Shaping a nanobody against Leptospira PilT

The starting design is a 123-residue nanobody that sets its three CDR loops against a mostly helical patch of Leptospira twitching motility protein PilT. All structures and binding outcomes here are computed predictions, not measurements.

Target: MKVLVDTSVWIDHLRTPDLELIELLKQGLVLQHPFVIGELSLGRIQNKSDFLNNLRQLPESKIATHKEVFQFAEIRSLASSGIGWIDAHLLASCVISRSSLFTKDKSLRRTAESLSLHVQTKS

Starting nanobody: ELQLVESGGGLVQAGGSLTVSCAASGFTFSINAMGWSRQAPGKERELVAAINVFNVIDYADTVKGRFTISRDNAKNTLYLQMNSLKPEDTAMYYCAAARTQGELLKPSGYDYWGQGTQVTVSG

The predicted pose of the binder on its target:
């Protein structure tokens, strides 16, 4: 199953190599998302241009439309989840792409788990 | 068109060391992974080491701890340092490259192949 990796995982990996992410990369299972790349582009990252270029070469997750995310958030009652709009976009992309989400953000992880979308890794 | 040229093969005594190299040229696209495969007479081709653009490295269990893959991006050259060589390491060693991110040790994920360099381990 393909795995969408969020901003929190990439940032942590750049500070200290993340073994779960490395294993997913060895297996060719990692998806990128334009919104994650966008968030990373606003941060301080060593060799940022090269790193973002490498991310763009990963397979891209399907991207939900604005309407699809609104409908998804309503149907799944995401307003009470403590997650942001970008997080809702990532979850919707996982549904459309039939992928899991890998995140280290606690609220997003809990929400992904409740939707059976969180990646099953050794964390 | 991508060209991969291997060099450095030869005859070596069991327990010895040898380094093979692969020069990549003539490409206008991003290379997402490179690796070393080997094929002995009467056997199937086997990926023994690979590295991708995220510096994720994987090794076949048969060579783990004895072989080291590295690359020099300035020279577009891939290396395989082989230590503690055994007669069963005797094979034609091929350089391979992939345009897409896939499973690192799966030969079907590699689009481009060199002509190979022979490594023969005696004793």
């Amino acid at each position: 199953m393909k795995v969408l990796v969020d901003t929190s995982v990439w940032i942590d990996h750049l500070r200290t190599p993340d073994l779960e992410l490395i294993e997913l990369l060895k297996q060719g299972l990692v998806l990128q998302h334009p919104f994650v790349i966008g968030e990373l582009s606003l941060g301080r990252i060593q060799n940022k241009s090269d790193f973002l270029n490498n991310l763009r070469q990963l397979p891209e997750s399907k991207i939900a439309t604005h309407k699809e995310v609104f409908q998804f958030a309503e149907i799944r009652s995401l307003a009470s989840s403590g997650i942001g709009w970008i997080d809702a976009h990532l979850l919707a992309s996982c549904v459309i792409s039939r992928s899991s989400l890998f995140t280290k953000d606690k609220s997003l992880r809990r929400t992904a788990e409740s939707l059976s979308l969180h990646v099953q890794t050794k964390s | 068109e991508l060209q991969l040229v291997e060099s450095g093969g030869g005859l070596v005594q069991a327990g010895g060391s040898l380094t093979v190299s692969c020069a990549a040229s003539g490409f206008t696209f991003s290379i997402n992974a490179m690796g070393w495969s080997r094929q002995a007479p009467g056997k199937e081709r086997e990926l023994v080491a690979a590295i991708n653009v995220f510096n994720v490295i994987d090794y076949a269990d048969t060579v783990k701890g004895r072989f080291t893959i590295s690359r020099d991006n300035a020279k577009n050259t891939l290396y395989l340092q082989m230590n503690s060589l055994k007669p069963e390491d005797t094979a034609m060693y091929y350089c391979a490259a992939a345009r897409t991110q896939g499973e690192l040790l799966k030969p079907s994920g590699y689009d481009y192949w060199g002509q190979g360099t022979q490594v023969t381990v005696s004793g």

Numbering runs sequentially along each chain, not by an antibody scheme. In CDR2, F54 nestles among target W10, L25, F51, N54, L55 and L58, V56 lies against target I22, L25 and K26, and D58 forms a salt bridge with that lysine. CDR1 meets target Q57, while CDR3 hydrogen-bonds to the target backbone at L25 and K26. Each round alters the incumbent, the best design so far.

1. Q: Binder I57 grazes target K26, and binder E103 rests on target Q27. Consider I57->Q with E103->D. Does the pair raise, lower or preserve predicted binding? A: It lowers it sharply, and the starting design stays. No reliable pose emerges, so contacts cannot explain the drop or tell us which substitution is responsible.

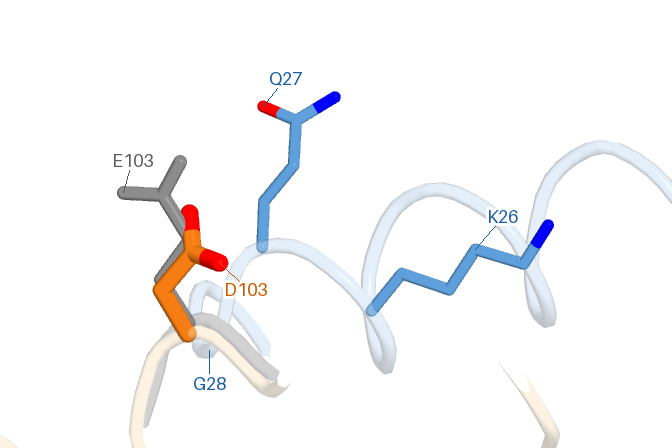
E103->D beside target K26, Q27 and G28, with the old side chain gray, the new one orange and target residues blue. Here and below, any dashes link polar atoms that lie close in one sampled model; a bond that most other predictions lack is treated as absent in the text.

2. Q: Binder D58 pairs with target K26, while binder G102 skims target L25 through G28. Where does a variant with D58->R and G102->A land relative to the incumbent? A: Far below it in predicted binding. Its placement is uncertain. Arginine would put a positive charge beside the lysine, a plausible penalty, although the alanine may contribute.

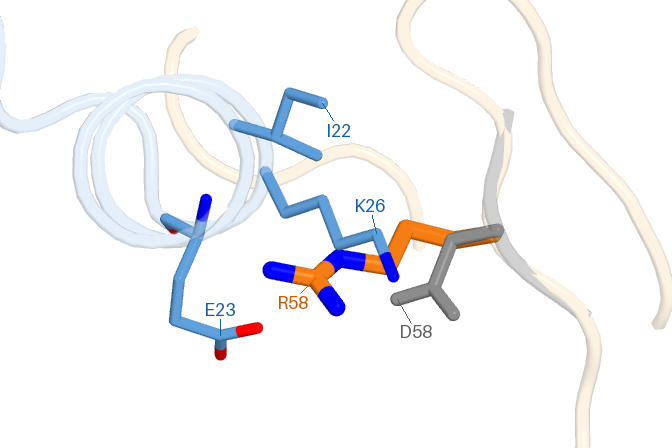
D58->R near target I22, E23 and K26, with the variant laid onto the earlier design's pose.

3. Q: Binder N52 brushes target L25, and binder E103 leans on target Q27. Could N52->A with E103->R give a tighter hold? A: Yes, a tighter hold is predicted, and both carry forward. A52 makes no lasting contact, while R103 keeps the packing on target Q27 and adds a hydrogen bond. Binder N32 gains a bond to the backbone of target Q57, though binder V56 leaves target I22 and binder Q101 leaves target L58. Arginine's reach and hydrogen-bond donors may suit the glutamine, but neither substitution is tested alone.

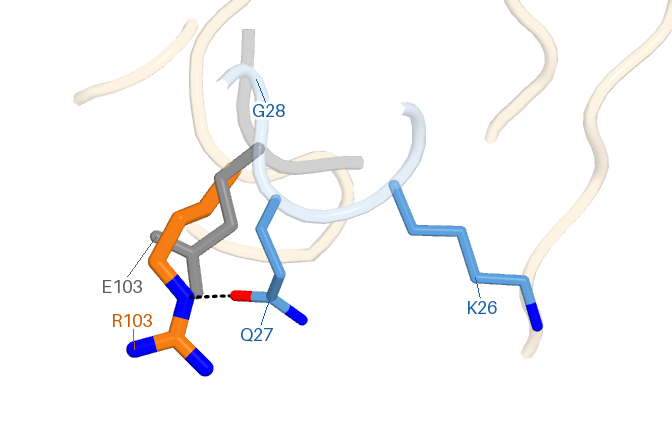
E103->R beside target K26, Q27 and G28.

4. Q: Binder Q101 hydrogen-bonds to the backbone of target L25. With Q101->P, does the nanobody become less sticky? A: No, it is predicted to be about equally sticky, and the incumbent stays. Proline gives up that bond and settles against target Q57, L58 and P59, while binder N32 loses its bond and packing with target Q57. The gains and losses may cancel.

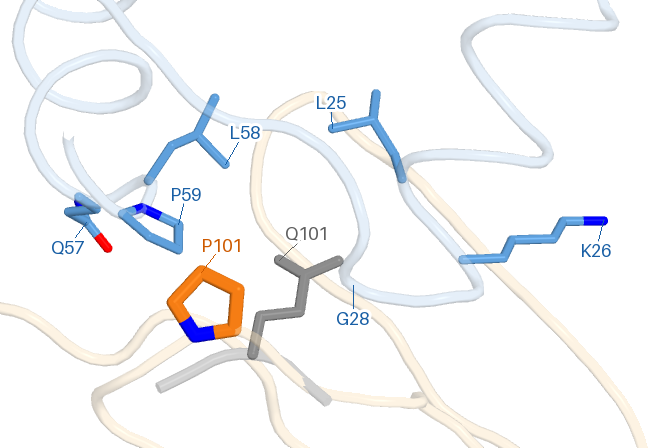
Q101->P among target L25, Q57, L58 and P59.

5. Q: Binder D58 both touches target K26 and pairs with its charge. Can we make D58->E without worrying about losing binding? A: No, predicted binding drops steeply. Glutamate still touches the lysine, but the salt bridge disappears. So do binder N32's packing on target Q57 and binder R103's bond to target Q27. Since the charge is unchanged, the extra methylene probably misplaces the carboxylate.

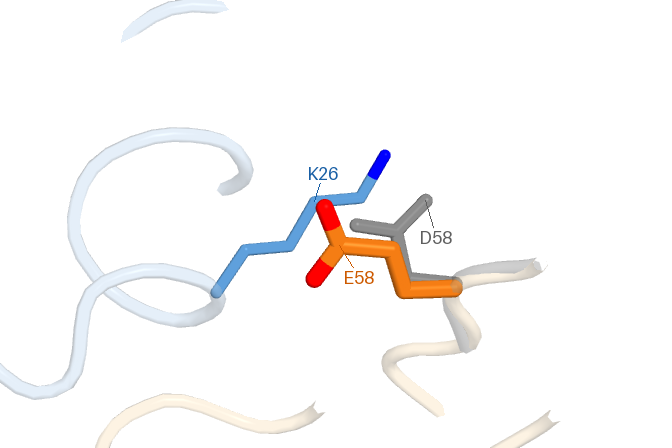
D58->E beside target K26.

6. Q: Binder D58 bridges to target K26, and binder G102 lightly touches target K26 through G28. How would binding shift with D58->W and G102->H? A: It is predicted to weaken greatly. No dependable pose is found. Tryptophan cannot form the salt bridge, which may be enough to explain this, though either larger side chain could also crowd the interface.

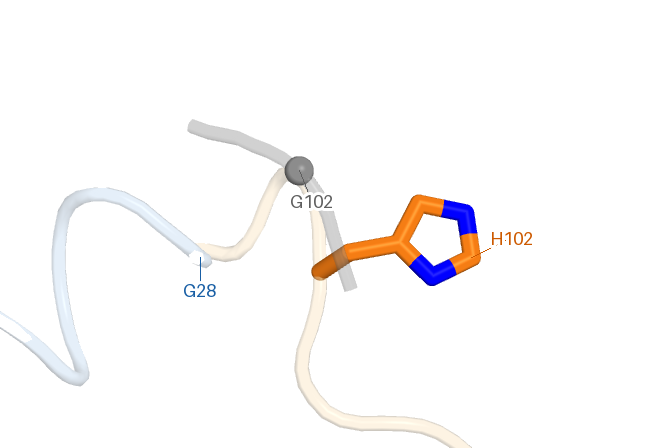
G102->H beside target G28.

7. Q: Binder F54 fills the pocket around target W10, F51 and L55, while binder G102 skirts target K26 through G28. Consider F54->Y with G102->N. Does predicted binding rise, fall or hold? A: It falls a long way. The nanobody cannot be placed with confidence. Burying a hydroxyl in a largely nonpolar pocket may be costly, but we cannot separate that from the asparagine's effect.

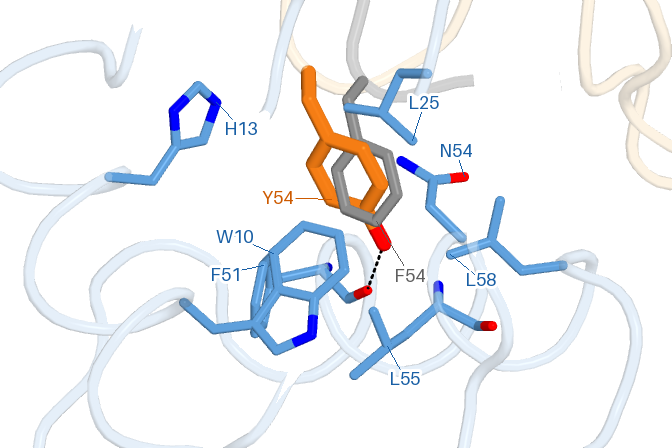
F54->Y among target W10, L25, F51, L55 and L58.

8. Q: Binder S30 lies against target Q57, and binder G102 just reaches target K26 through G28. Where do S30->N and G102->D put the design relative to the incumbent? A: On par in predicted binding, so neither is kept. Both new residues only graze those same neighbours. Binder Q101 trades its bond to target L25 for packing on target G28 and P59. The binder N32 and R103 contacts lost in round 5 vanish here too, suggesting that the salt bridge is the costly loss there.

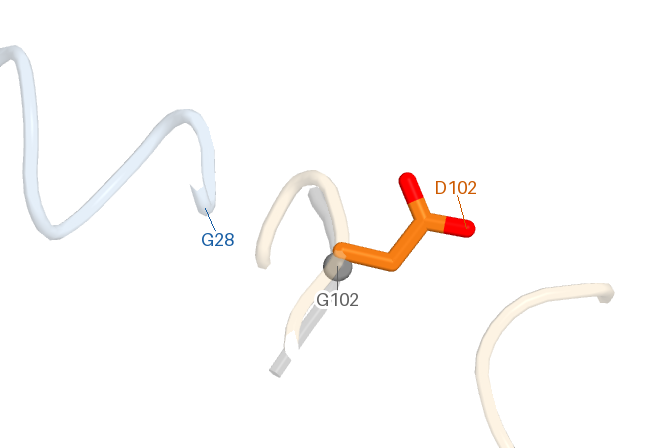
G102->D beside target G28.

9. Q: Binder V53 sits against target N54 and Q57. Could V53->I tighten the nanobody's grip? A: Yes, the modelled grip is tighter, and I53 joins the incumbent. Isoleucine packs only against target N54, and binder N32 loses its bond to the backbone of target Q57. A larger nonpolar side chain may fit this surface more snugly, but the contacts do not explain the gain.

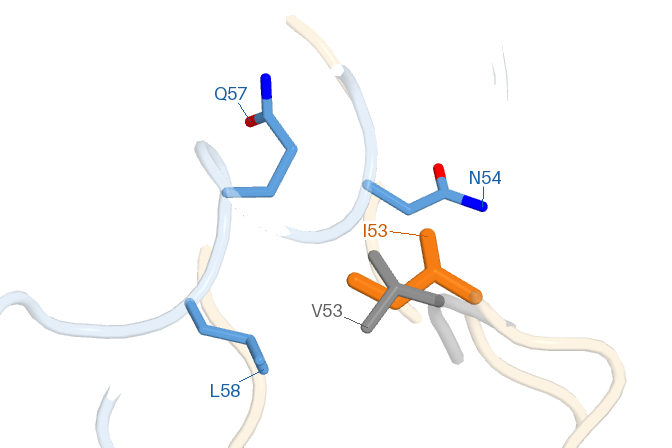
V53->I beside target N54, Q57 and L58.

10. Q: Binder F54 occupies the target's nonpolar pocket, and binder D58 pairs with target K26. With F54->W and D58->Q, does the nanobody become less sticky? A: Yes, it is predicted to be far less sticky. There is no trustworthy pose to inspect. Neutral glutamine forfeits the charge pair, and tryptophan may be too bulky; either could account for the result.

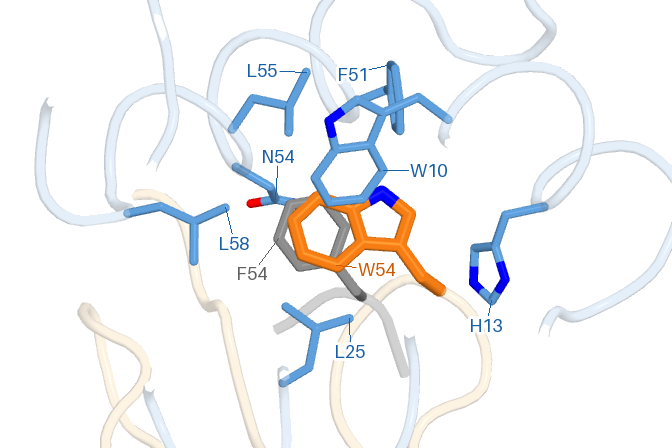
F54->W among target W10, H13, L25, F51 and L55.

11. Q: Binder F54 contacts the pocket lined by target W10, L25 and F51, and binder G102 brushes target L25 through G28. Can we order F54->W with G102->E and expect to keep binding? A: No, computed binding drops heavily. Yet tryptophan touches the same residues as phenylalanine, and glutamate grazes target K26 and G28, so contacts reveal little. Because round 8 tolerates an acid at binder position 102, a strained tryptophan fit seems the likelier cause, though unproven.

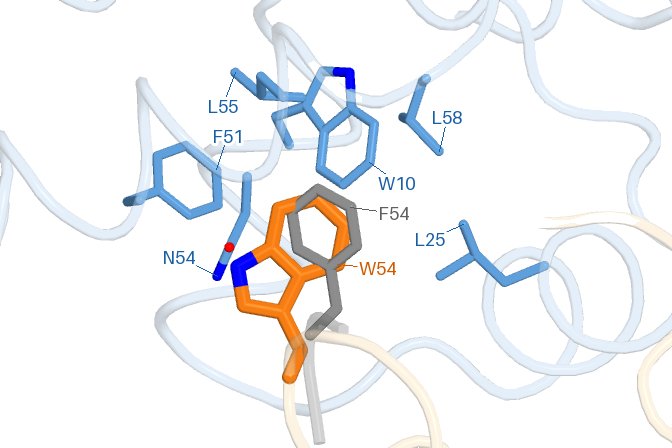
F54->W among target W10, L25, F51, N54, L55 and L58.

12. Q: Binder R103 hydrogen-bonds to target Q27, while binder L104 lies on target K26 and bonds to it backbone to backbone. How would binding shift with R103->L and L104->Y? A: It is predicted to stay about level, and the incumbent remains. L103 takes over both contacts with target K26, leaving Y104 without a steady partner. Nearby contacts rearrange: binder Q101 moves its bond from the backbone of target L25 to that of Q57, and binder D58 loses its packing on the lysine but not its salt bridge. The loop seems to compensate by sliding, as a backbone bond needs no particular side chain.

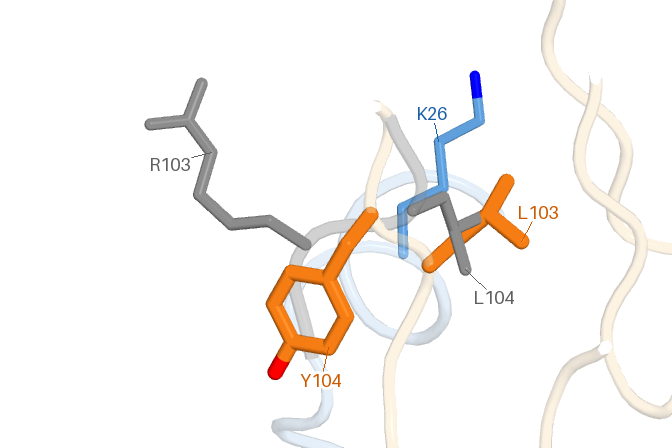
R103->L and L104->Y near target K26, with the old binder laid onto the new pose.

13. Q: Binder S30 now only brushes target Q57, and binder D58 holds its salt bridge to target K26. Consider S30->T with D58->L. Does this raise, lower or preserve predicted binding? A: It lowers it severely. The pose is unresolved. Leucine offers the lysine no countercharge, a likely cause given the other replacements of D58, although threonine's share is unknown.

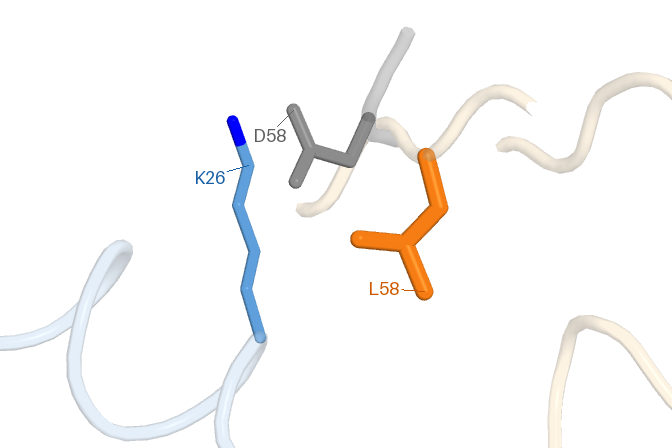
D58->L beside target K26.

14. Q: Binder F54 touches target W10, L25, F51, N54, L55 and L58. Where does F54->A land relative to the incumbent? A: Far below it in predicted binding. No convincing pose remains, and this time the substitution stands alone. A methyl group would leave the pocket mostly empty, so the phenyl ring probably serves as an anchor.

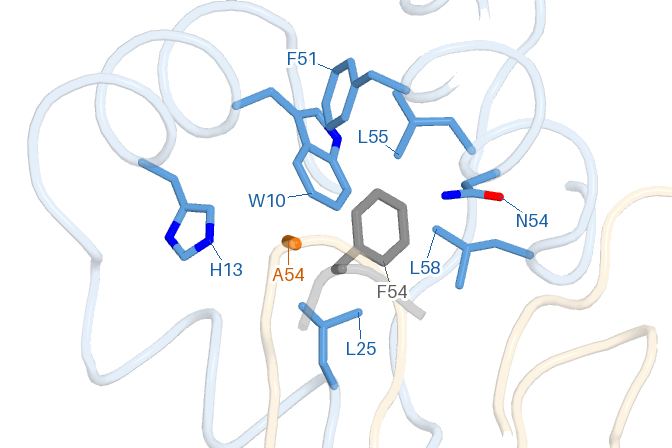
F54->A among target W10, L25, F51, L55 and L58.

15. Q: Binder Q101 bonds to the backbone of target L25, while binder G109 has no regular contact with the target. Could Q101->P with G109->A give a tighter hold? A: Yes, the predicted hold tightens, and both are kept. P101 merely grazes target Q57, A109 still has no steady partner, and binder N32 gains a hydrogen bond to target Q57. Both substitutions restrict backbone freedom and may steady CDR3. Proline alone makes little difference in round 4, but that design also lacks I53, so the credit cannot simply go to alanine.

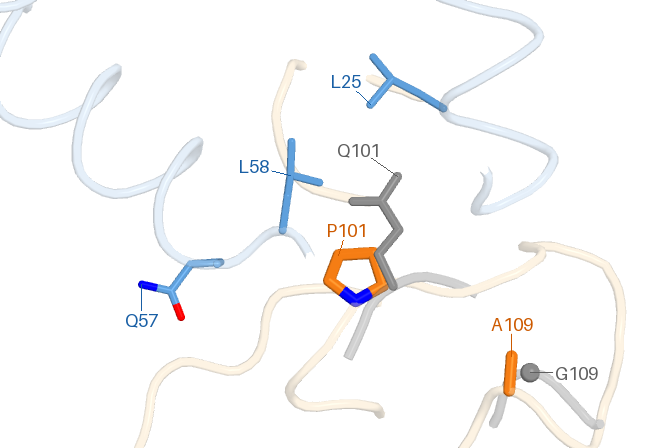
Q101->P and G109->A, shown with target L25, Q57 and L58.

The best design overall carries N52->A, V53->I, Q101->P, E103->R and G109->A. Its predicted binding is far better than the starting design's, and its interface is modelled with confidence.

Final nanobody: ELQLVESGGGLVQAGGSLTVSCAASGFTFSINAMGWSRQAPGKERELVAAIAIFNVIDYADTVKGRFTISRDNAKNTLYLQMNSLKPEDTAMYYCAAARTPGRLLKPSAYDYWGQGTQVTVSG

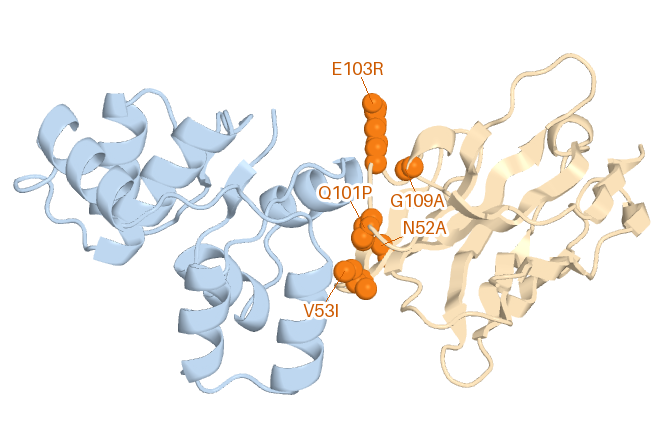
The whole final complex, with the target pale blue, the binder pale orange and side chains that differ from the start as orange spheres.

So what does this target want? The predictions favor two anchors on the binder: phenylalanine at 54, filling the nonpolar pocket, and aspartate at 58, pairing with target K26. Beside them, isoleucine is favored over valine at binder position 53, and binder V56 covers target L25 and K26. Around this core, binder N32 and R103 hydrogen-bond to target Q57 and Q27 respectively, binder T100 rests on target P59, and binder L104 bonds to the backbone of target K26. Binder A52 with R103, and P101 with A109, are supported only as pairs.

The predictions argue against shrinking the ring at binder position 54 or lengthening the acid at 58. With less certainty, since those substitutions come in pairs, they also disfavor a larger or more polar ring at 54, a neutral or positive residue at 58, and I57->Q with E103->D. They favor keeping both anchors and refining the loops around them.